A binder for this site has to cover a greasy surface without ignoring the charges set into it. The target is a signal transduction histidine kinase subgroup 3 dimerisation and phosphoacceptor domain-containing protein from Bacteroidota, and the sequence used here may be only one domain of it. The site offers leucines, alanines and two aromatic residues, but also an acid, a lysine and exposed backbone. Every structure and every effect on binding below is computed, from a structure prediction model's scoring of the interface, and none is measured.

Target sequence: MIARTIDEVISALEEIIQDCIRTNNRAGYFAMVYYCTTLRVKKDILLNNFEDGPRMERFDVLFANYYLRAWHQWQAGKPTAAAWEIVFETAAHLPAVLMQHLLLGMNAHINLDLGTTAVETMRDGRLPDIRRDFNSINTILGAMIDKVQENIGRVSPLMGLLDLHARNRDELLVQFSINLARDGAWRFAEDLHDKVGADYQTCLAARDNCIAQLGKNLASPRGFLLKYTLKAIRATERLAPGEIINILKVI

The starting binder is a 63-residue minibinder.

Starting design: MKLKEFLKKLKKRLDNRPNYTPEDLRKIVKEIKEFLKEAGSKGFDTEEVMFEIIKVLADKFED

Folding the sequences together gives this model.
């Protein structure tokens, strides 16, 4: 479904979330966090906390439609962005932990969709004019992830074992940074902004393939010790996915 | 405490309480961190020690 307003985005996300709860689909983990993020964006628009509120409503609708389109294409068995296919494939078929599912959604949406959305929003304007509000979206999503981490022990009681891997800072899962993803998304937006037609599509496809590869590494990290650690964490995530989705409802 | 003794203690605790609560599991994580800190201060290869501990946990909770 293609949303036209932020309220339609919220309604579409509620439908996806209820479907994931009913079917115990782990894709609902990111959907819930994104829903909470979207509610906060709407609140900040109403409170005049963005430099350009009407622009940010258009931005958020375009941004959400990348996720909504990818979800509906996947549900219909149709091709979608490679980065999003990793997210949904992992939710359906791989033994990933809650944090991996969240990071996969963050990877696809921030590293691919955020910069693309900035370019589309500013297509008749100057890309730098949206930079401050662009950064604000990323800050809101980061705050939601921090809240999940504060409550992670309820869902993933062995999650603290990942602290043991701090010395092995080469692992993408341990080193994912919302700030680095934001900065990379902005650089991607700068690369994409002046491209049209075939050059635009080529640039976007190359980014999608790169972000899909990062997603594969997040879903199935290399490293024998890390793989065993994640296996142990996964084995003690005992709640049904629908129950976990309800726990993730934090604002 | 030596690694073999810690592993025996860990296995015994896991065998005696097959339906652990999230709080019990978080306490086990704390004990593991404390043991690894002690092992590192004594010059043991903490990565090897960590692997042995994690293997016991993975084997116990694997369905």
């Amino acid at each position: 479904m293609i949303a036209r307003t932020i309220d339609e985005v919220i309604s579409a996300l509620e439908e996806i979330i209820q479907d994931c709860i009913r079917t115990n689909n782990r894709a609902g983990y990111f959907a819930m966090v994104y829903y909470c993020t979207t509610l906060r964006v709407k609140k900040d628009i109403l409170l005049n906390n963005f430099e350009d509120g009407p622009r940010m409503e258009r931005f958020d609708v375009l941004f959400a439609n990348y996720y909504l389109r990818a979800w509906h294409q996947w549900q219909a068995g149709k091709p979608t962005a490679a980065a999003w296919e990793i997210v949904f494939e992992t939710a359906a078929h791989l033994p990933a932990v809650l944090m991996q599912h969240l990071l996969l959604g963050m990877n696809a949406h921030i590293n691919l969709d955020l910069g693309t959305t900035a370019v589309e929003t500013m297509r008749d304007g100057r890309l730098p004019d949206i930079r401050r509000d662009f950064n604000s979206i990323n800050t809101i999503l980061g705050a939601m992830i921090d809240k999940v981490q504060e409550n992670i022990g309820r869902v993933s009681p062995l999650m603290g074992l990942l602290d043991l891997h701090a010395r092995n800072r080469d692992e993408l899962l341990v080193q994912f940074s919302i700030n680095l993803a934001r900065d990379g998304a902005w650089r991607f937006a700068e690369d994409l902004h002046d491209k049209v037609g075939a050059d635009y599509q080529t640039c976007l496809a190359a980014r999608d393939n790169c972000i899909a590869q990062l997603g594969k590494n997040l879903a199935s990290p290399r490293g024998f010790l890390l793989k065993y650690t994640l296996k142990a964490i996964r084995a003690t995530e005992r709640l049904a996915p629908g129950e976990i989705i309800n726990i993730l409802k934090v604002i | 405490m030596k690694l073999k003794e810690f592993l025996k203690k860990l296995k015994k605790r896991l065998d005696n309480r097959p339906n652990y609560t999230p709080e019990d599991l978080r306490k086990i994580v704390k004990e593991i961190k404390e043991f690894l800190k002690e092992a590192g201060s004594k010059g043991f290869d903490t990565e090897e020690v960590m692997f042995e501990i994690i293997k016991v946990l993975a084997d116990k909770f694997e369905d």

Its helix 2 lies against the target's P157 to L164, with K33 forming a salt bridge to the target's D163. Its helix 3 covers the target's F224 to T236, and E62, just beyond that helix, pairs with the target's K231.

## Round 1: L25V/I54M/L57I

What happens when three greasy residues are exchanged for other greasy ones? In the starting design, L25 on helix 2 touches the target's P157, L158 and T236. On helix 3, I54 meets L225, Y228 and T229, and L57 meets L161.

The modelled interface deteriorates, so the starting design remains the best so far. V25 keeps only L158, and M54 loses L225, while I57 holds L161 and adds A232. The salt bridge from K33 to D163 also disappears. Valine's smaller size may explain the thinner contact at position 25, but the round can't say which substitution matters most.

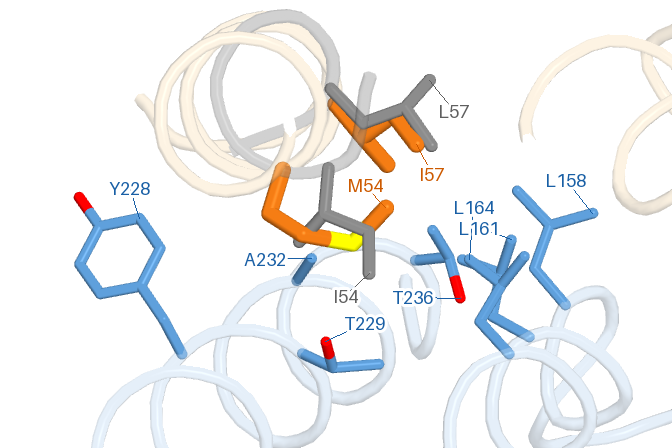
I54M and L57I near the target's L161, Y228, T229 and A232, with old side chains in gray, new ones in orange and target residues in blue. Here and below, any dashes link polar atoms that lie close in one sampled model; some don't hold up in repeat predictions, and the text doesn't count them.

## Round 2: I32T/I54L/A58I

What if helix 3 gets a different greasy residue at 54 and a larger one at 58, while helix 2 turns more polar at 32? I32 only grazes the target's L161 and L164, I54 touches L225, Y228 and T229, and A58 makes slight contact with Y228 and A232.

This design ranks far higher and becomes the best design so far, carrying all three substitutions forward. I58 now rests against Y228, K231 and A232, T32 touches L161, and L54 keeps Y228 and T229. The extra greasy surface of isoleucine over alanine probably helps, though the three changes are not separated.

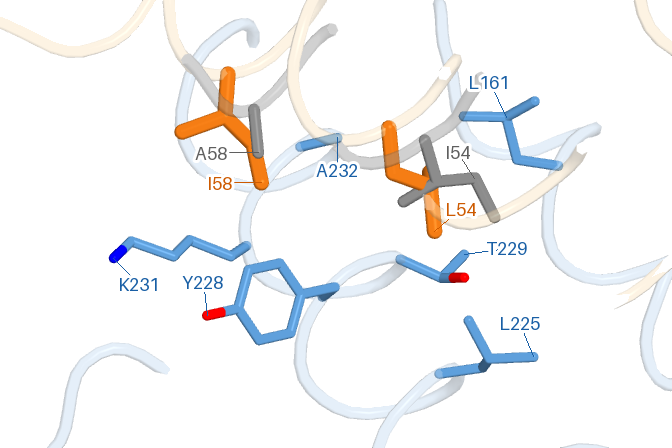
I54L and A58I beside the target's Y228, T229, K231 and A232.

## Round 3: K33N/L54T

How much do a charge on helix 2 and a leucine on helix 3 contribute? K33 forms a salt bridge with the target's D163, hydrogen-bonds to the backbone of G160 and also touches L164. L54 sits against Y228 and T229.

The modelled interface deteriorates sharply, and the round 2 design stays in place. N33 keeps the hydrogen bond to G160 but, being neutral, cannot form the salt bridge. T54 makes only faint contact with Y228 and T229. Lost charge pairing and lost greasy surface are both plausible causes.

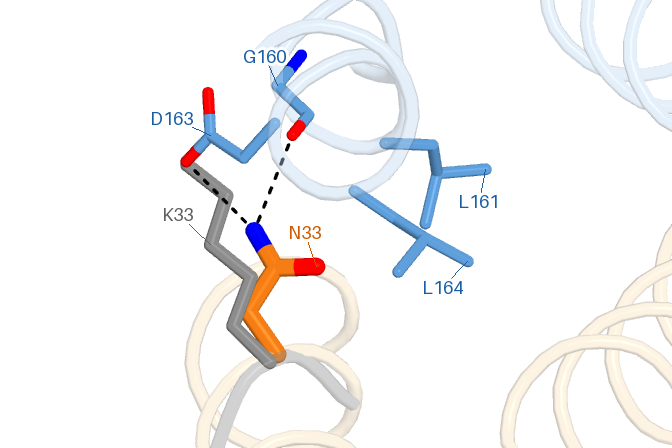
K33N near the target's G160, D163 and L164.

## Round 4: K33V

What does position 33 do when it changes alone, from a charged residue to a greasy one? The lysine's partners are the same as before: D163 through charge, the backbone of G160 through a hydrogen bond, and L164 through packing.

The variant ranks lower, and K33 stays. V33 touches only L164. Valine has neither a charge for D163 nor a polar group for G160, which likely accounts for the drop.

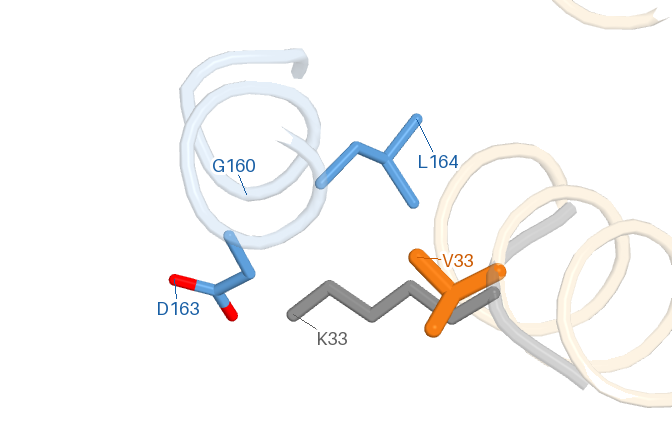
K33V near the target's G160, D163 and L164.

## Round 5: E47Y/L54R

Could helix 3 take an aromatic residue at 47 and a positive charge at 54? E47 rests against the target's L225, and L54 against Y228 and T229.

The prediction falls a long way, and the best design so far is unchanged. The model finds no placement it trusts, so there are no new contacts to interpret. Putting a charged arginine where a greasy leucine sat may be costly, but E47Y could share the blame.

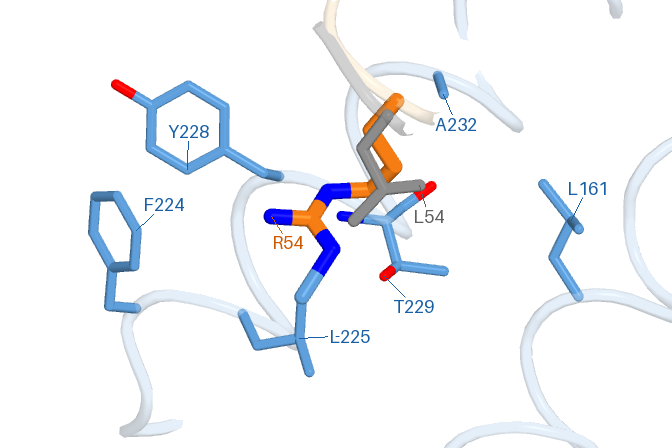
L54R in the region of the target's L225, Y228 and T229.

## Round 6: L36F/F61D

What follows from a bigger greasy residue on helix 2 and an acid near the end of helix 3? L36 touches the target's L164. F61 packs against A235 and T236, and its backbone hydrogen-bonds to R238.

The design ranks far lower, and neither substitution is kept. Again no reliable pose emerges. Aspartate is small and charged, so it probably can't replace the greasy contact of phenylalanine, but the part played by L36F remains open.

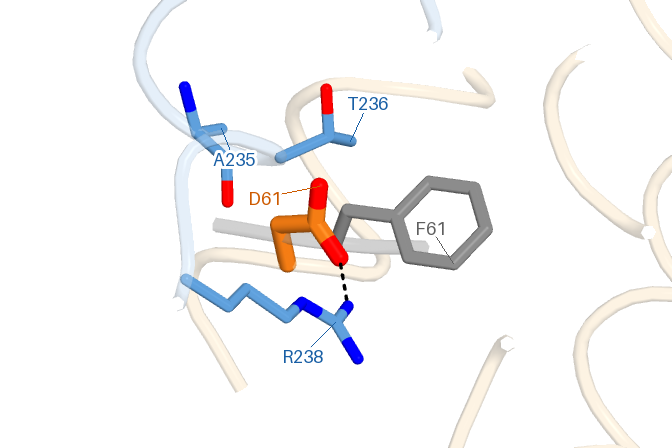
F61D near the target's A235, T236 and R238.

## Round 7: E47R/F51N/I58F

What if three positions along helix 3 change together? E47 touches the target's L225, F51 covers F224, L225 and Y228, and I58 packs on Y228, K231 and A232.

The modelled interface deteriorates heavily, with no dependable pose to examine, and the best design so far holds. One likely contributor is F51N, which swaps a large aromatic side chain for a small polar one amid greasy neighbours. The other two can't be cleared.

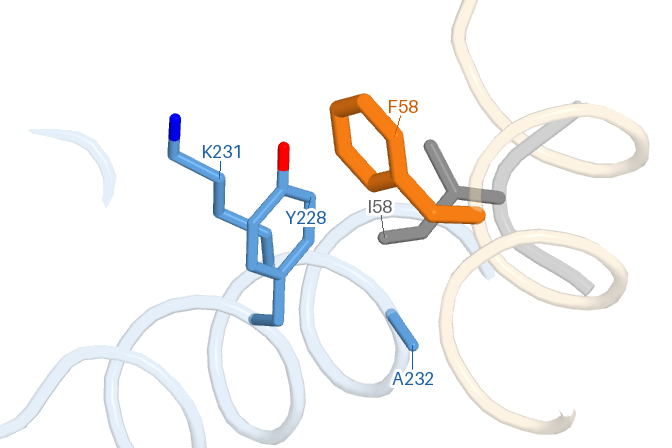
I58F near the target's Y228, K231 and A232.

## Round 8: F61L

Does position 61 prefer an aromatic side chain or a smaller greasy one? F61 packs on the target's A235 and T236 while its backbone hydrogen-bonds to R238.

Leucine ranks higher, and F61L joins the best design so far. L61 still packs on T236 and keeps the backbone hydrogen bond, but it loses A235. The contact list therefore doesn't explain the gain.

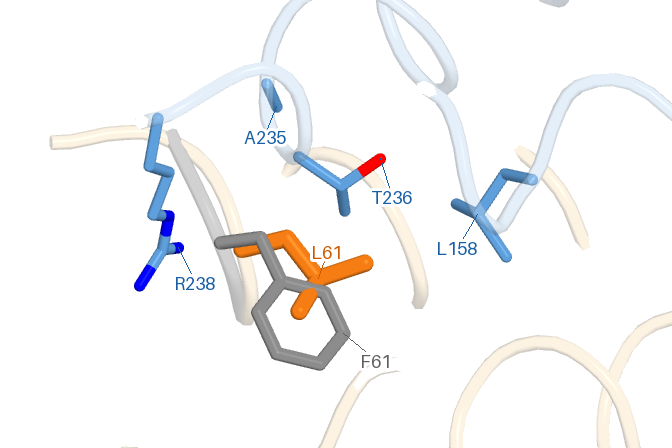
F61L near the target's A235, T236 and R238.

## Round 9: R26V/I58Q

What if helix 2 trades a charged residue for a greasy one while helix 3 does roughly the reverse? R26 hydrogen-bonds to the backbone of the target's G153 and packs on G153 and P157. I58 covers Y228, K231 and A232.

The pair ranks far lower, and both original residues stay. V26 retains only P157, and Q58 only K231. Valine can't make the side-chain hydrogen bond, and glutamine is a poor match for greasy neighbours; either could matter.

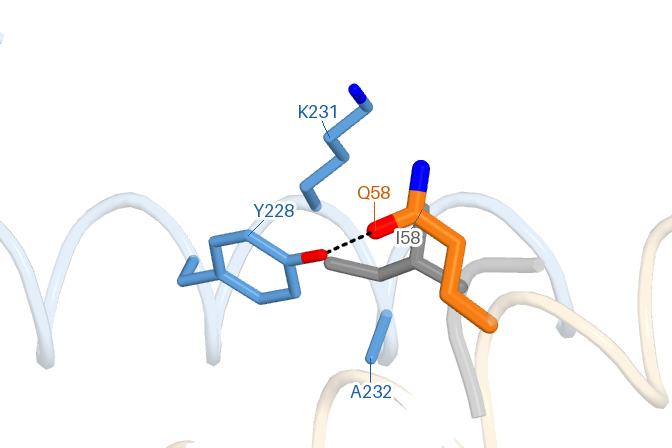
I58Q near the target's Y228, K231 and A232.

## Round 10: L36F/L61A

How do a larger side chain at 36 and a smaller one at 61 fare together? L36 touches the target's L164, and L61 touches T236, with its backbone bonded to R238.

The modelled interface worsens greatly, leaving the best design so far as it was. F36 still meets L164, while A61 swaps T236 for A235 and keeps the backbone hydrogen bond. Alanine offers less greasy surface, a possible cause, but F36 is not ruled out.

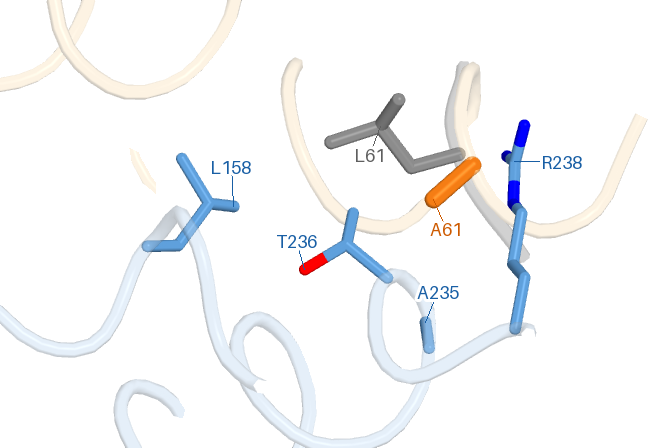
L61A near the target's A235, T236 and R238.

## Round 11: F51I

Is greasiness enough at position 51, or does the aromatic ring count? F51, on helix 3, lies against the target's F224, L225 and Y228.

The isoleucine variant ranks lower, so F51 is retained. I51 touches the same three residues, but away from it R26 loses G153 and P157, and K33 loses its hydrogen bond to G160. Isoleucine lacks a ring to set against F224 and Y228, which may be the difference.

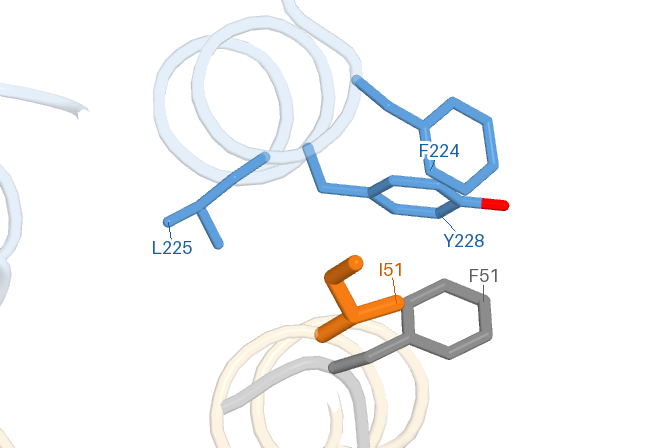
F51I near the target's F224, L225 and Y228.

## Round 12: L61A/E62L

What do the last greasy contact and the neighbouring acid add? L61 packs on the target's T236, with its backbone bonded to R238, and E62, in the loop after helix 3, forms a salt bridge with K231.

The prediction declines, and both residues stay. A61 moves to A235 and keeps its backbone bond, whereas L62 barely reaches A235. Leucine has no charge to pair with K231, a likely part of the loss.

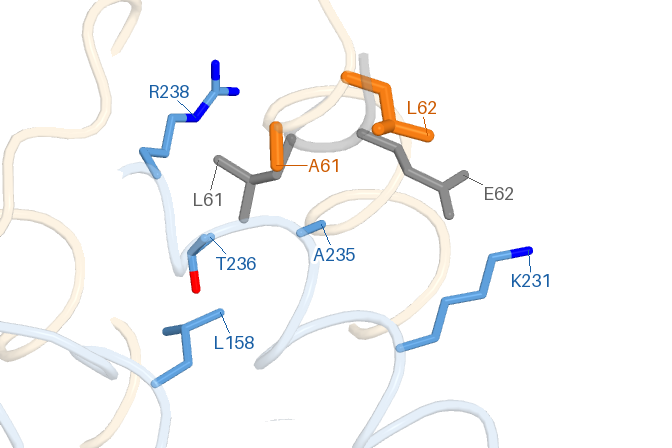
L61A and E62L near the target's K231, A235, T236 and R238.

## Round 13: Y20W/R26I

What if a loop aromatic grows and the helix 2 arginine becomes greasy? Y20 has no lasting contact with the target. R26 hydrogen-bonds to the backbone of G153 and packs on G153 and P157.

The design ranks lower and is set aside. W20 finds no steady partner either. I26 still packs on G153 and P157, but its side chain can't hydrogen-bond, which probably hurts.

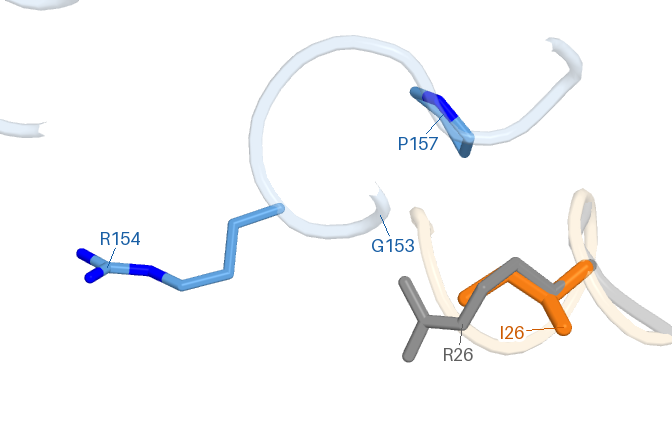
R26I near the target's G153, R154 and P157.

## Round 14: R17L

Can a residue that doesn't touch the target matter? R17 sits in a loop, with no steady target contact.

The modelled interface deteriorates severely, and R17 stays. L17 makes no target contact either, yet R26 loses G153 and P157, and K33 loses its hydrogen bond to G160. The effect looks indirect, and the contacts don't reveal its origin.

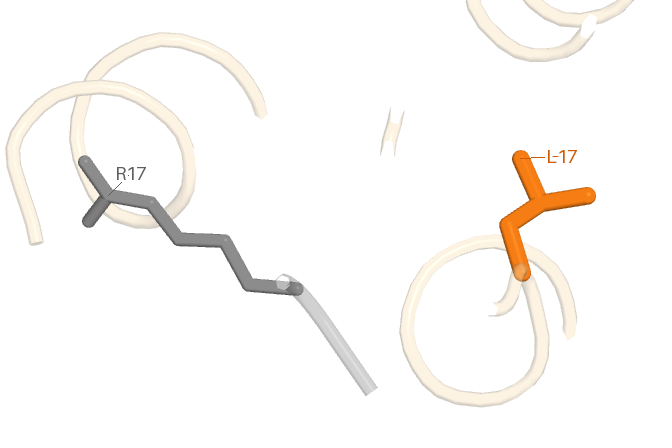
R17L, with the old binder laid onto the new pose and no target residue close enough to draw.

## Round 15: K4E/Y20P

What about two substitutions away from the main contacts? K4 on helix 1 and Y20 in the loop both lack steady target partners.

This variant ranks higher and becomes the best design so far. E4 still touches nothing on the target, and P20 only brushes R238. The contacts don't account for the gain, nor can it be assigned to either change.

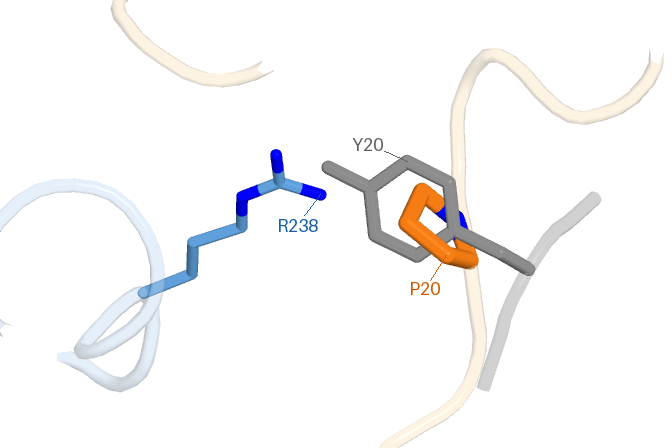
Y20P near the target's R238.

## The final design

The best design overall carries K4E/Y20P/I32T/I54L/A58I/F61L, and is predicted to be far better than the start.

Final design: MKLEEFLKKLKKRLDNRPNPTPEDLRKIVKETKEFLKEAGSKGFDTEEVMFEILKVLIDKLED

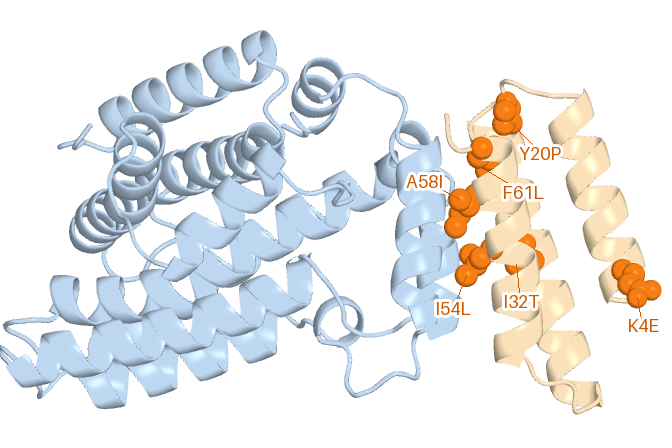
The whole final complex, with the target in pale blue, the binder in pale orange and the side chains that differ from the start as orange spheres.

## What this target wants from a binder

The predictions favor greasy side chains on helix 3 facing the target's F224 to T236: phenylalanine at 51, leucine at 54, isoleucine at 58 and leucine at 61. Size and shape matter as well as greasiness, since F51I and F61L each shift the ranking alone. Polar or charged replacements at these positions appear only in designs that rank far lower, though always alongside other changes.

On helix 2, position 33 wants a positive charge for D163, and K33V, tested alone, supports this. Arginine at 26 seems useful for its hydrogen bond to G153's backbone, and glutamate at 62 for its pairing with K231, but both were tested only in company. So were L36 and E47, where keeping the original residue is the cautious choice.

Finally, avoid treating residues outside the interface as free to change: R17L alone is predicted to be very costly, without touching the target at all.